# Side-chain changes in a nanobody against a cyanobacterial HMA domain

The target was an HMA (heavy-metal-associated) domain-containing protein from Cyanobacteriota. The nanobody's site covered two helices and their neighboring loops.

Target sequence: MSLQLKVPKLACAACVNTVTKAIRSVDTTAKVEADPKTKIVRIDTQREEAEIKAAIASVGYPAA

Starting nanobody: DVQLVESGGGLVQPGGSLRLSCAASGFTLGDRSNGWFRQAPGKEREFIGATLANGDKAWYAYSEKGRFTISRDNSKNTLYLQMNSLRPEDTAVYYCAALRAANGSRPSGFYWGQGTLVTVSS

Structure prediction before any mutation:
């Protein structure tokens, strides 16, 4: 499943790393592409969108 | 044995309010990030918001629009969802979940409650 989420607080490489680690804590096989310029995170995952959104929110980076 | 039990659901009129409770046993809520989700008939499960482990700060899905508030009472090991200005589209089964361990342990998934039904209808 391919997800595209807007993450307004995504601003830098450290933010990208934090968000990527949060997503992979739910799905270790997830492919994550995050762009801090556009604030778009693309995720290829077997987990529900709600779970991915929750993981990102739980580290302080809620998706829009 | 980890268990989450939601309660407080029911029938409410549009514009009304409800407070949902999620009683946790088998673990301490403050040791994990915990959250609320909902699933309306025929729809995928939707994330509402979550609290951080060992903190009082809550984060919400941007789509929530500020009508819902999450709180936690550590002395009762209970998570709450206050819902205001309810609308028919809020009709769903509401779930709480334990998300992530505070100490960085890798749980193999989320722990889910059984759900409580909220119906918003005149």
């Amino acid at each position: 499943m391919s997800l595209q989420l807007k993450v307004p607080k995504l601003a830098c490489a450290a933010c990208v790393n934090t968000v990527t680690k949060a997503i992979r804590s739910v799905d270790t096989t997830a492919k994550v592409e995050a762009d801090p310029k556009t604030k778009i995170v693309r995720i290829d995952t077997q987990r529900e969108e709600a779970e991915i959104k929750a993981a990102i929110a739980s580290v302080g980076y809620p998706a829009a | 044995d980890v268990q989450l039990v939601e309660s407080g659901g029911g029938l409410v009129q549009p514009g009304g309010s409800l407070r949902l409770s999620c009683a946790a046993s088998g673990f301490t809520l403050g040791d994990r990030s915990n959250g609320w989700f909902r699933q309306a008939p025929g729809k995928e499960r939707e994330f509402i918001g979550a609290t951080l482990a060992n903190g009082d700060k809550a984060w919400y899905a941007y789509s929530e629009k500020g009508r819902f508030t999450i709180s936690r009472d550590n002395s009762k090991n209970t998570l709450y969802l206050q819902m205001n200005s309810l609308r028919p589209e809020d009709t769903a089964v509401y779930y709480c979940a334990a998300l992530r361990a505070a100490n960085g342990s890798r749980p193999s998934g989320f722990y889910w409650g059984q759900g409580t039904l909220v119906t918003v209808s005149s």

All structures and effects on binding here were computed, and none was measured. Numbering runs sequentially along each chain and follows no antibody scheme. Each variant was compared with its parent, the best design up to that point.

## F110→A

In the nanobody's CDR3, F110 rested against target V26 and E51. Trimming it to alanine was predicted to be deleterious, and no reliable pose emerged. The ring probably covered surface that a methyl group could not reach.

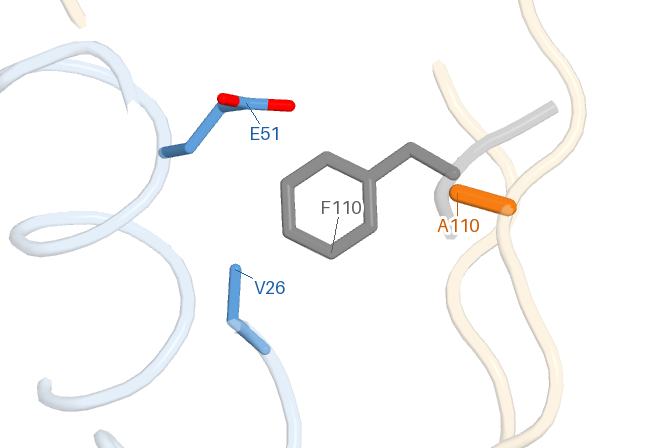
F110→A laid onto the parent's pose, with the old side chain gray, the new one orange and target V26 and E51 blue. Throughout, dashed lines are the polar contacts of just the one model drawn; a bond that most other predictions lack is treated as absent in the text.

## W59→S

W59 in CDR2 lay across target A57, G60 and P62. Serine was predicted to be strongly beneficial, and this variant became the parent. S59 still touched target A57 and also hydrogen-bonded to its backbone, suggesting that this helix end suited a short polar group better than a broad ring.

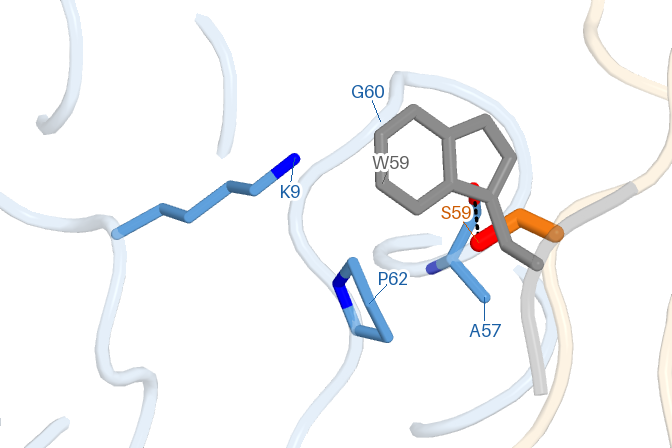
W59→S beside target K9, A57, G60 and P62.

## L99→Q + F110→K

In CDR3, L99 grazed target S25 and V26, while F110 met V26 and E51. Together, the changes were predicted to be strongly deleterious, leaving no dependable pose. Two polar replacements may have stripped the nonpolar cover from target V26, though their shares could not be separated.

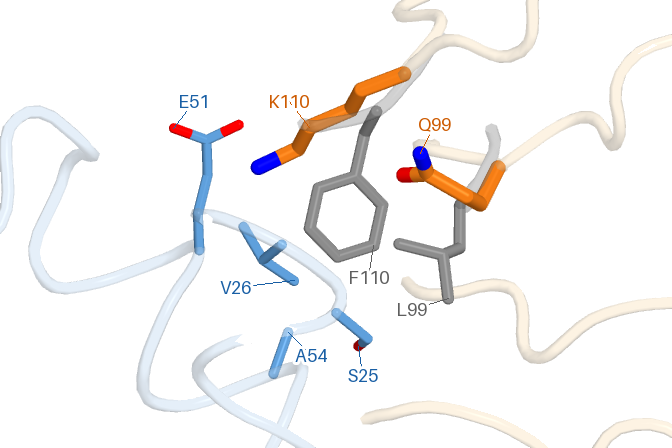
L99→Q + F110→K laid onto the parent's pose, with target S25, V26, E51 and A54.

## S33→A + P107→G

S33 in CDR1 only brushed target S58, as P107 in CDR3 did target T28. The pair was predicted to be beneficial and was carried forward.

A33 remained marginal, but G107 formed a backbone-to-backbone hydrogen bond with target T28. Binder A50 also settled against target S58, and binder L99 against target V26. Glycine has the amide hydrogen and flexibility that proline lacks, which may have helped the loop fit, but neither change was tested alone.

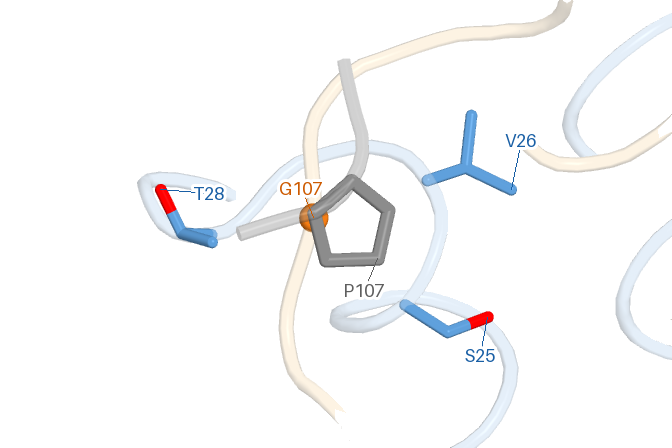
P107→G near target S25, V26 and T28.

## S108→L

The parent's S108, in CDR3, hydrogen-bonded to target R47. The prediction for leucine was deleterious. L108 leaned on target T28 instead, and the recently gained contacts of binder A50, L99 and G107 disappeared. Nonpolar contact apparently did not make up for the lost hydrogen bonds.

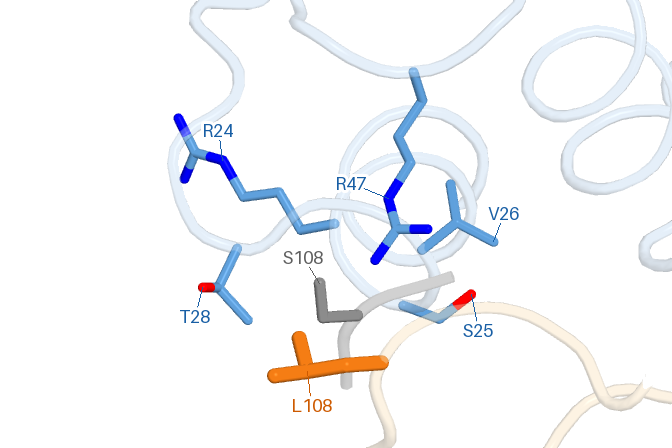
S108→L with target R24, S25, V26, T28 and R47.

## L99→Q

By now, binder L99 sat against target S25 and V26. On its own, glutamine was predicted to be deleterious. It kept the V26 contact and hydrogen-bonded to S25, but binder G107 lost its bond to target T28. The new hydrogen bond may have come at the cost of the loop's fit.

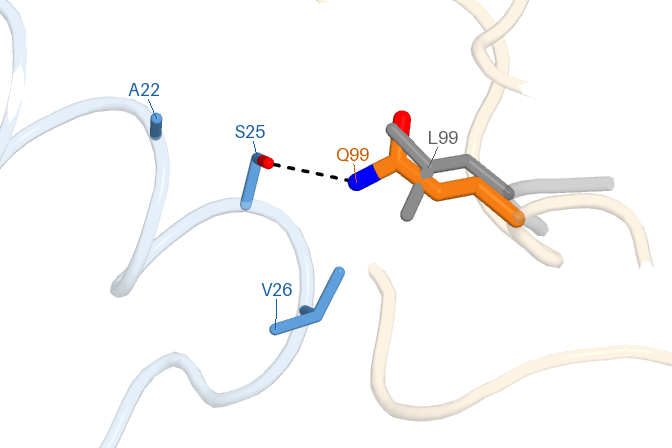
L99→Q facing target A22, S25 and V26.

## G109→D

G109 in CDR3 shared a backbone hydrogen bond with target V26. Aspartate was predicted to be strongly deleterious, and the nanobody could not be placed with confidence. A side chain probably crowded this close approach, and nearby target E51 may have repelled the charge.

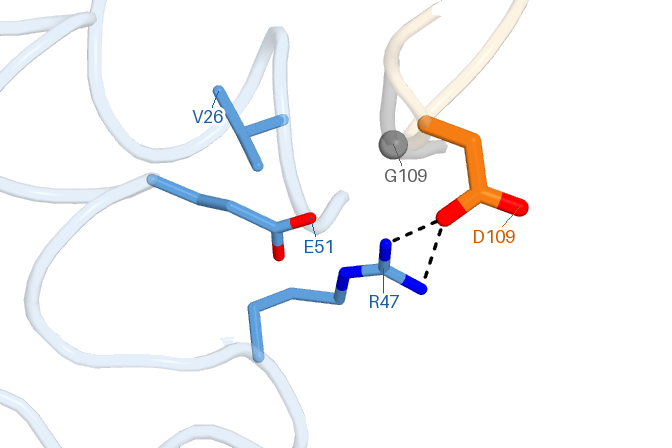
G109→D with target V26, R47 and E51.

## L52→I

L52 in CDR2 contacted target S58. Its isomer isoleucine was predicted to be neutral, so leucine stayed. I52 only skimmed target A57, S58 and G60, suggesting that the exact fit here mattered little.

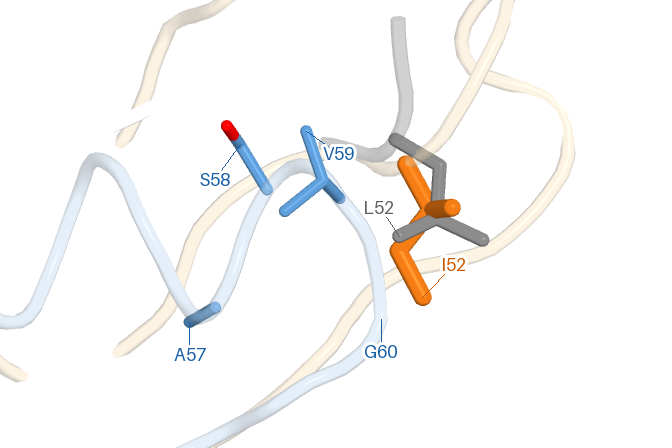
L52→I alongside target A57, S58, V59 and G60.

## S108→R + G109→M

Binder S108 and G109 hydrogen-bonded to target R47 and V26, respectively. Replacing both gave a strongly deleterious prediction. Neither new residue held a stable contact, and although binder F110 reached target A54, binder A50, L99 and G107 each lost an interaction. The combined bulk likely unseated the loop.

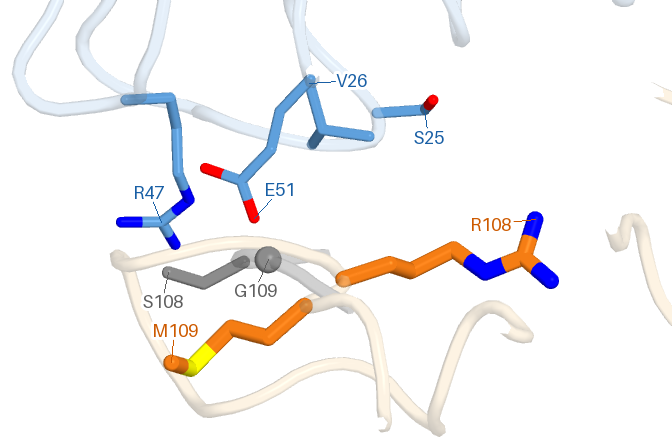
S108→R + G109→M near target S25, V26, R47 and E51.

## S108→K

Here lysine replaced the serine bonded to target R47, a change predicted to be deleterious. K108 bonded to R47 through its own backbone, while binder L99 lost target V26 and binder G107 lost its bond to T28. A long cation may have sat poorly beside the target's arginine.

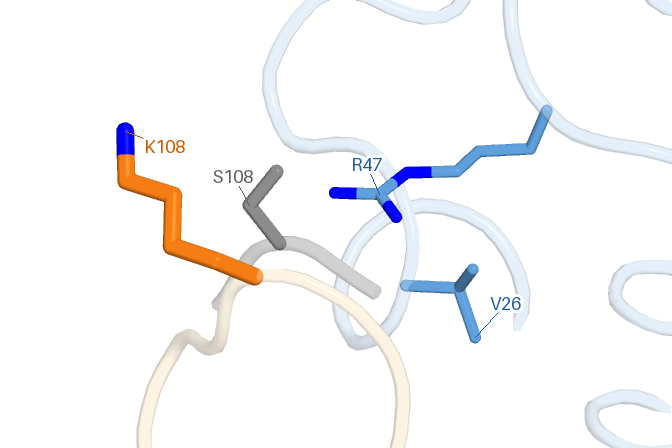
S108→K beside target V26 and R47.

## S59→R

Binder S59 touched target A57 and bonded to its backbone. Arginine was predicted to be deleterious. It lay against target A57 and S58 without that bond, and binder A50 lost contact with S58. Its polar tip was probably too far out to stand in for serine's hydroxyl.

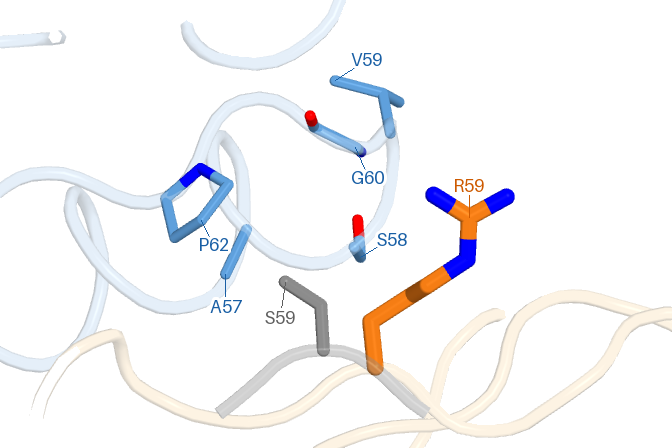
S59→R with target A57, S58, V59, G60 and P62.

## G109→N

Asparagine took the place of the glycine paired with target V26 and was predicted to be deleterious. N109 merely grazed target V26 and R47. Binder F110 gained target A54, but the backbone bonds at binder 107 and 109 went, along with binder A50's contact. Even an uncharged side chain seemed hard to accommodate.

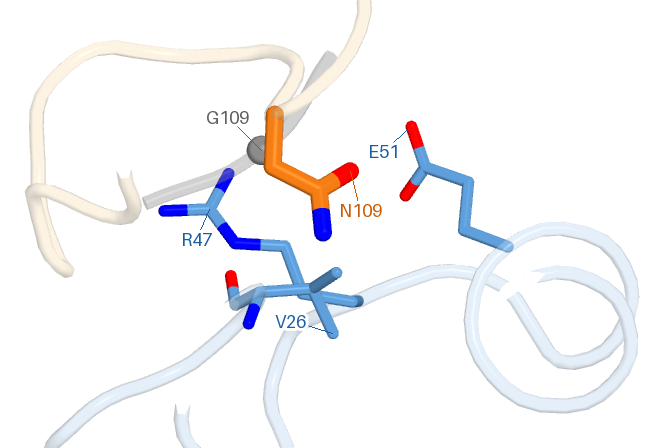
G109→N near target V26, R47 and E51.

## G109→Q

Glutamine, one methylene longer, replaced the same backbone partner of target V26. The predicted effect was strongly deleterious. Q109 found no lasting contact, and binder A50 and G107 lost their links to target S58 and T28. Binder S108 now bonded to the backbone of target S25, and F110 touched target A54, suggesting a loop pushed into a poorer arrangement.

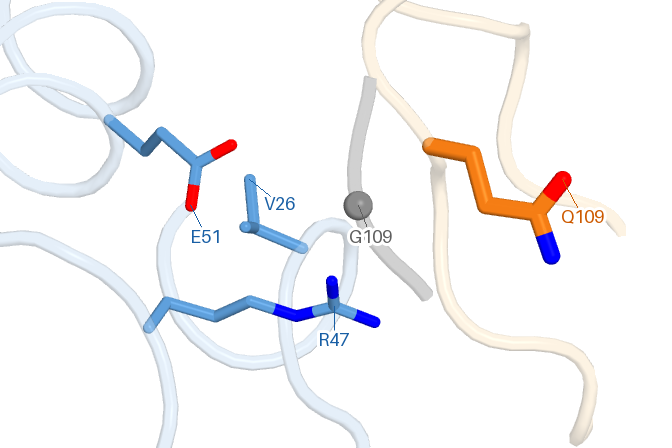
G109→Q beside target V26, R47 and E51.

## S59→M + R106→W

Binder S59 bonded to target A57, while R106 in CDR3 lightly touched target R24 and T28. This combination was predicted to be strongly deleterious.

The pose shifted, with W106 against target V26, A54 and A55 and hydrogen-bonded to S58. M59 touched target A57 without bonding, and binder A50, L99 and G107 lost contacts. Tryptophan may have drawn the loop away, but the missing serine hydroxyl could also have been responsible.

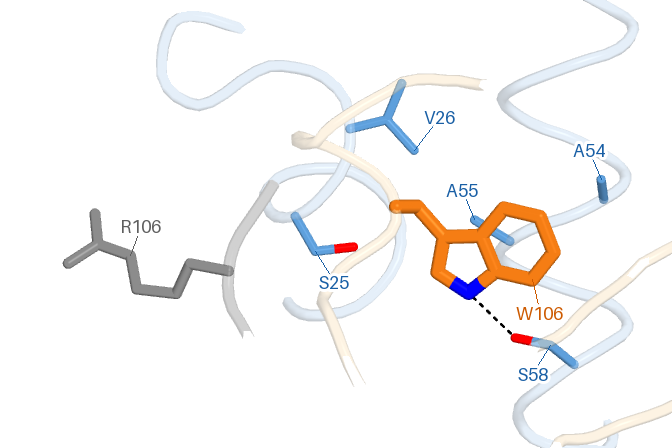
R106→W, with the parent laid onto the new pose, near target S25, V26, A54, A55 and S58.

## S108→D

Exchanging S108, the partner of target R47, for aspartate was predicted to be beneficial, making this variant the parent. D108 nestled against target T28 and hydrogen-bonded to both its side chain and its backbone. Binder G107 added a backbone bond to target D27. A short carboxylate accepts hydrogen bonds well, which apparently outweighed the like charge of nearby D27.

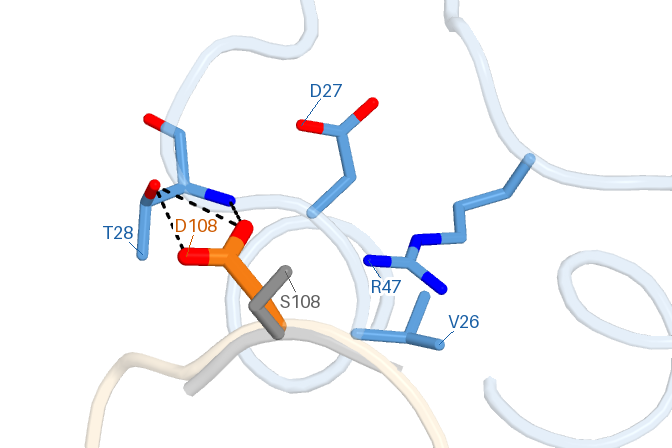
S108→D with target V26, D27, T28 and R47.

## S59→W

This change restored tryptophan where binder S59 had bonded to target A57. The reversal was predicted to be deleterious, so serine stayed. W59 spread over target A57, S58, G60 and P62 without the hydrogen bond, again suggesting that the bond was worth more than extra coverage.

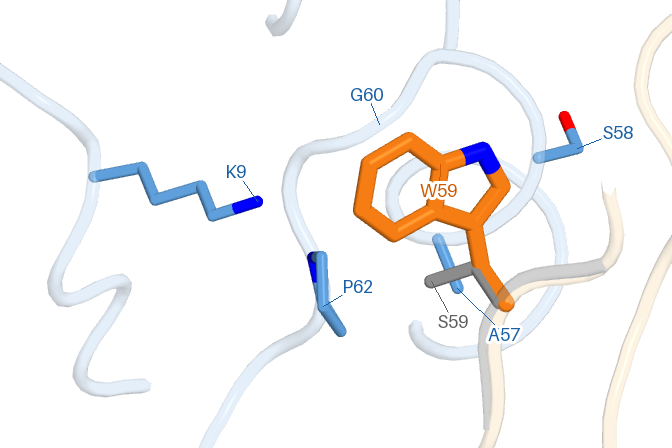
S59→W beside target K9, A57, S58, G60 and P62.

## S33→A + W59→S + P107→G + S108→D

The best design overall carried these four changes. Together they were predicted to be strongly beneficial relative to the start, with a confidently modelled interface.

Its sequence: DVQLVESGGGLVQPGGSLRLSCAASGFTLGDRANGWFRQAPGKEREFIGATLANGDKASYAYSEKGRFTISRDNSKNTLYLQMNSLRPEDTAVYYCAALRAANGSRGDGFYWGQGTLVTVSS

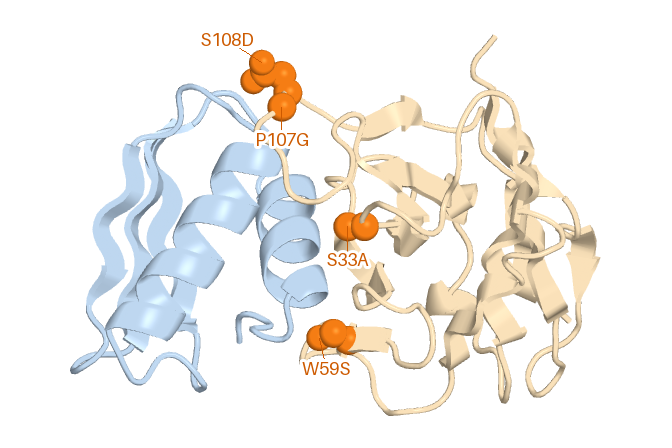
The final complex, with the target pale blue, the nanobody pale orange and the side chains that differ from the start as orange spheres.

## What this target wants from a binder

The predictions favored a CDR3 whose backbone lay close along target R24 to T28. That meant glycine at binder 109, a short hydrogen-bond acceptor at 108 (aspartate did best) and probably glycine at 107, although that change came paired with S33→A. Hydrophobic L99 and F110 were preferred around target V26, and a small polar S59 at the backbone of target A57. Binder 52 accepted either leucine or isoleucine.

The framework supplied much of the remaining modelled interface, though these positions were never varied. Its F37 and F47 covered target A50 and A54, Y62 met target P8 and the C-terminus, W112 touched target E51, and R45 formed a salt bridge with target E48.

The predictions disfavored every side chain tried at binder 109, leucine or lysine at 108, bulky residues at 59, glutamine at 99 and loss of the ring at 110. New contacts did not pay when they came at the expense of the hydrogen bonds to the target's backbone.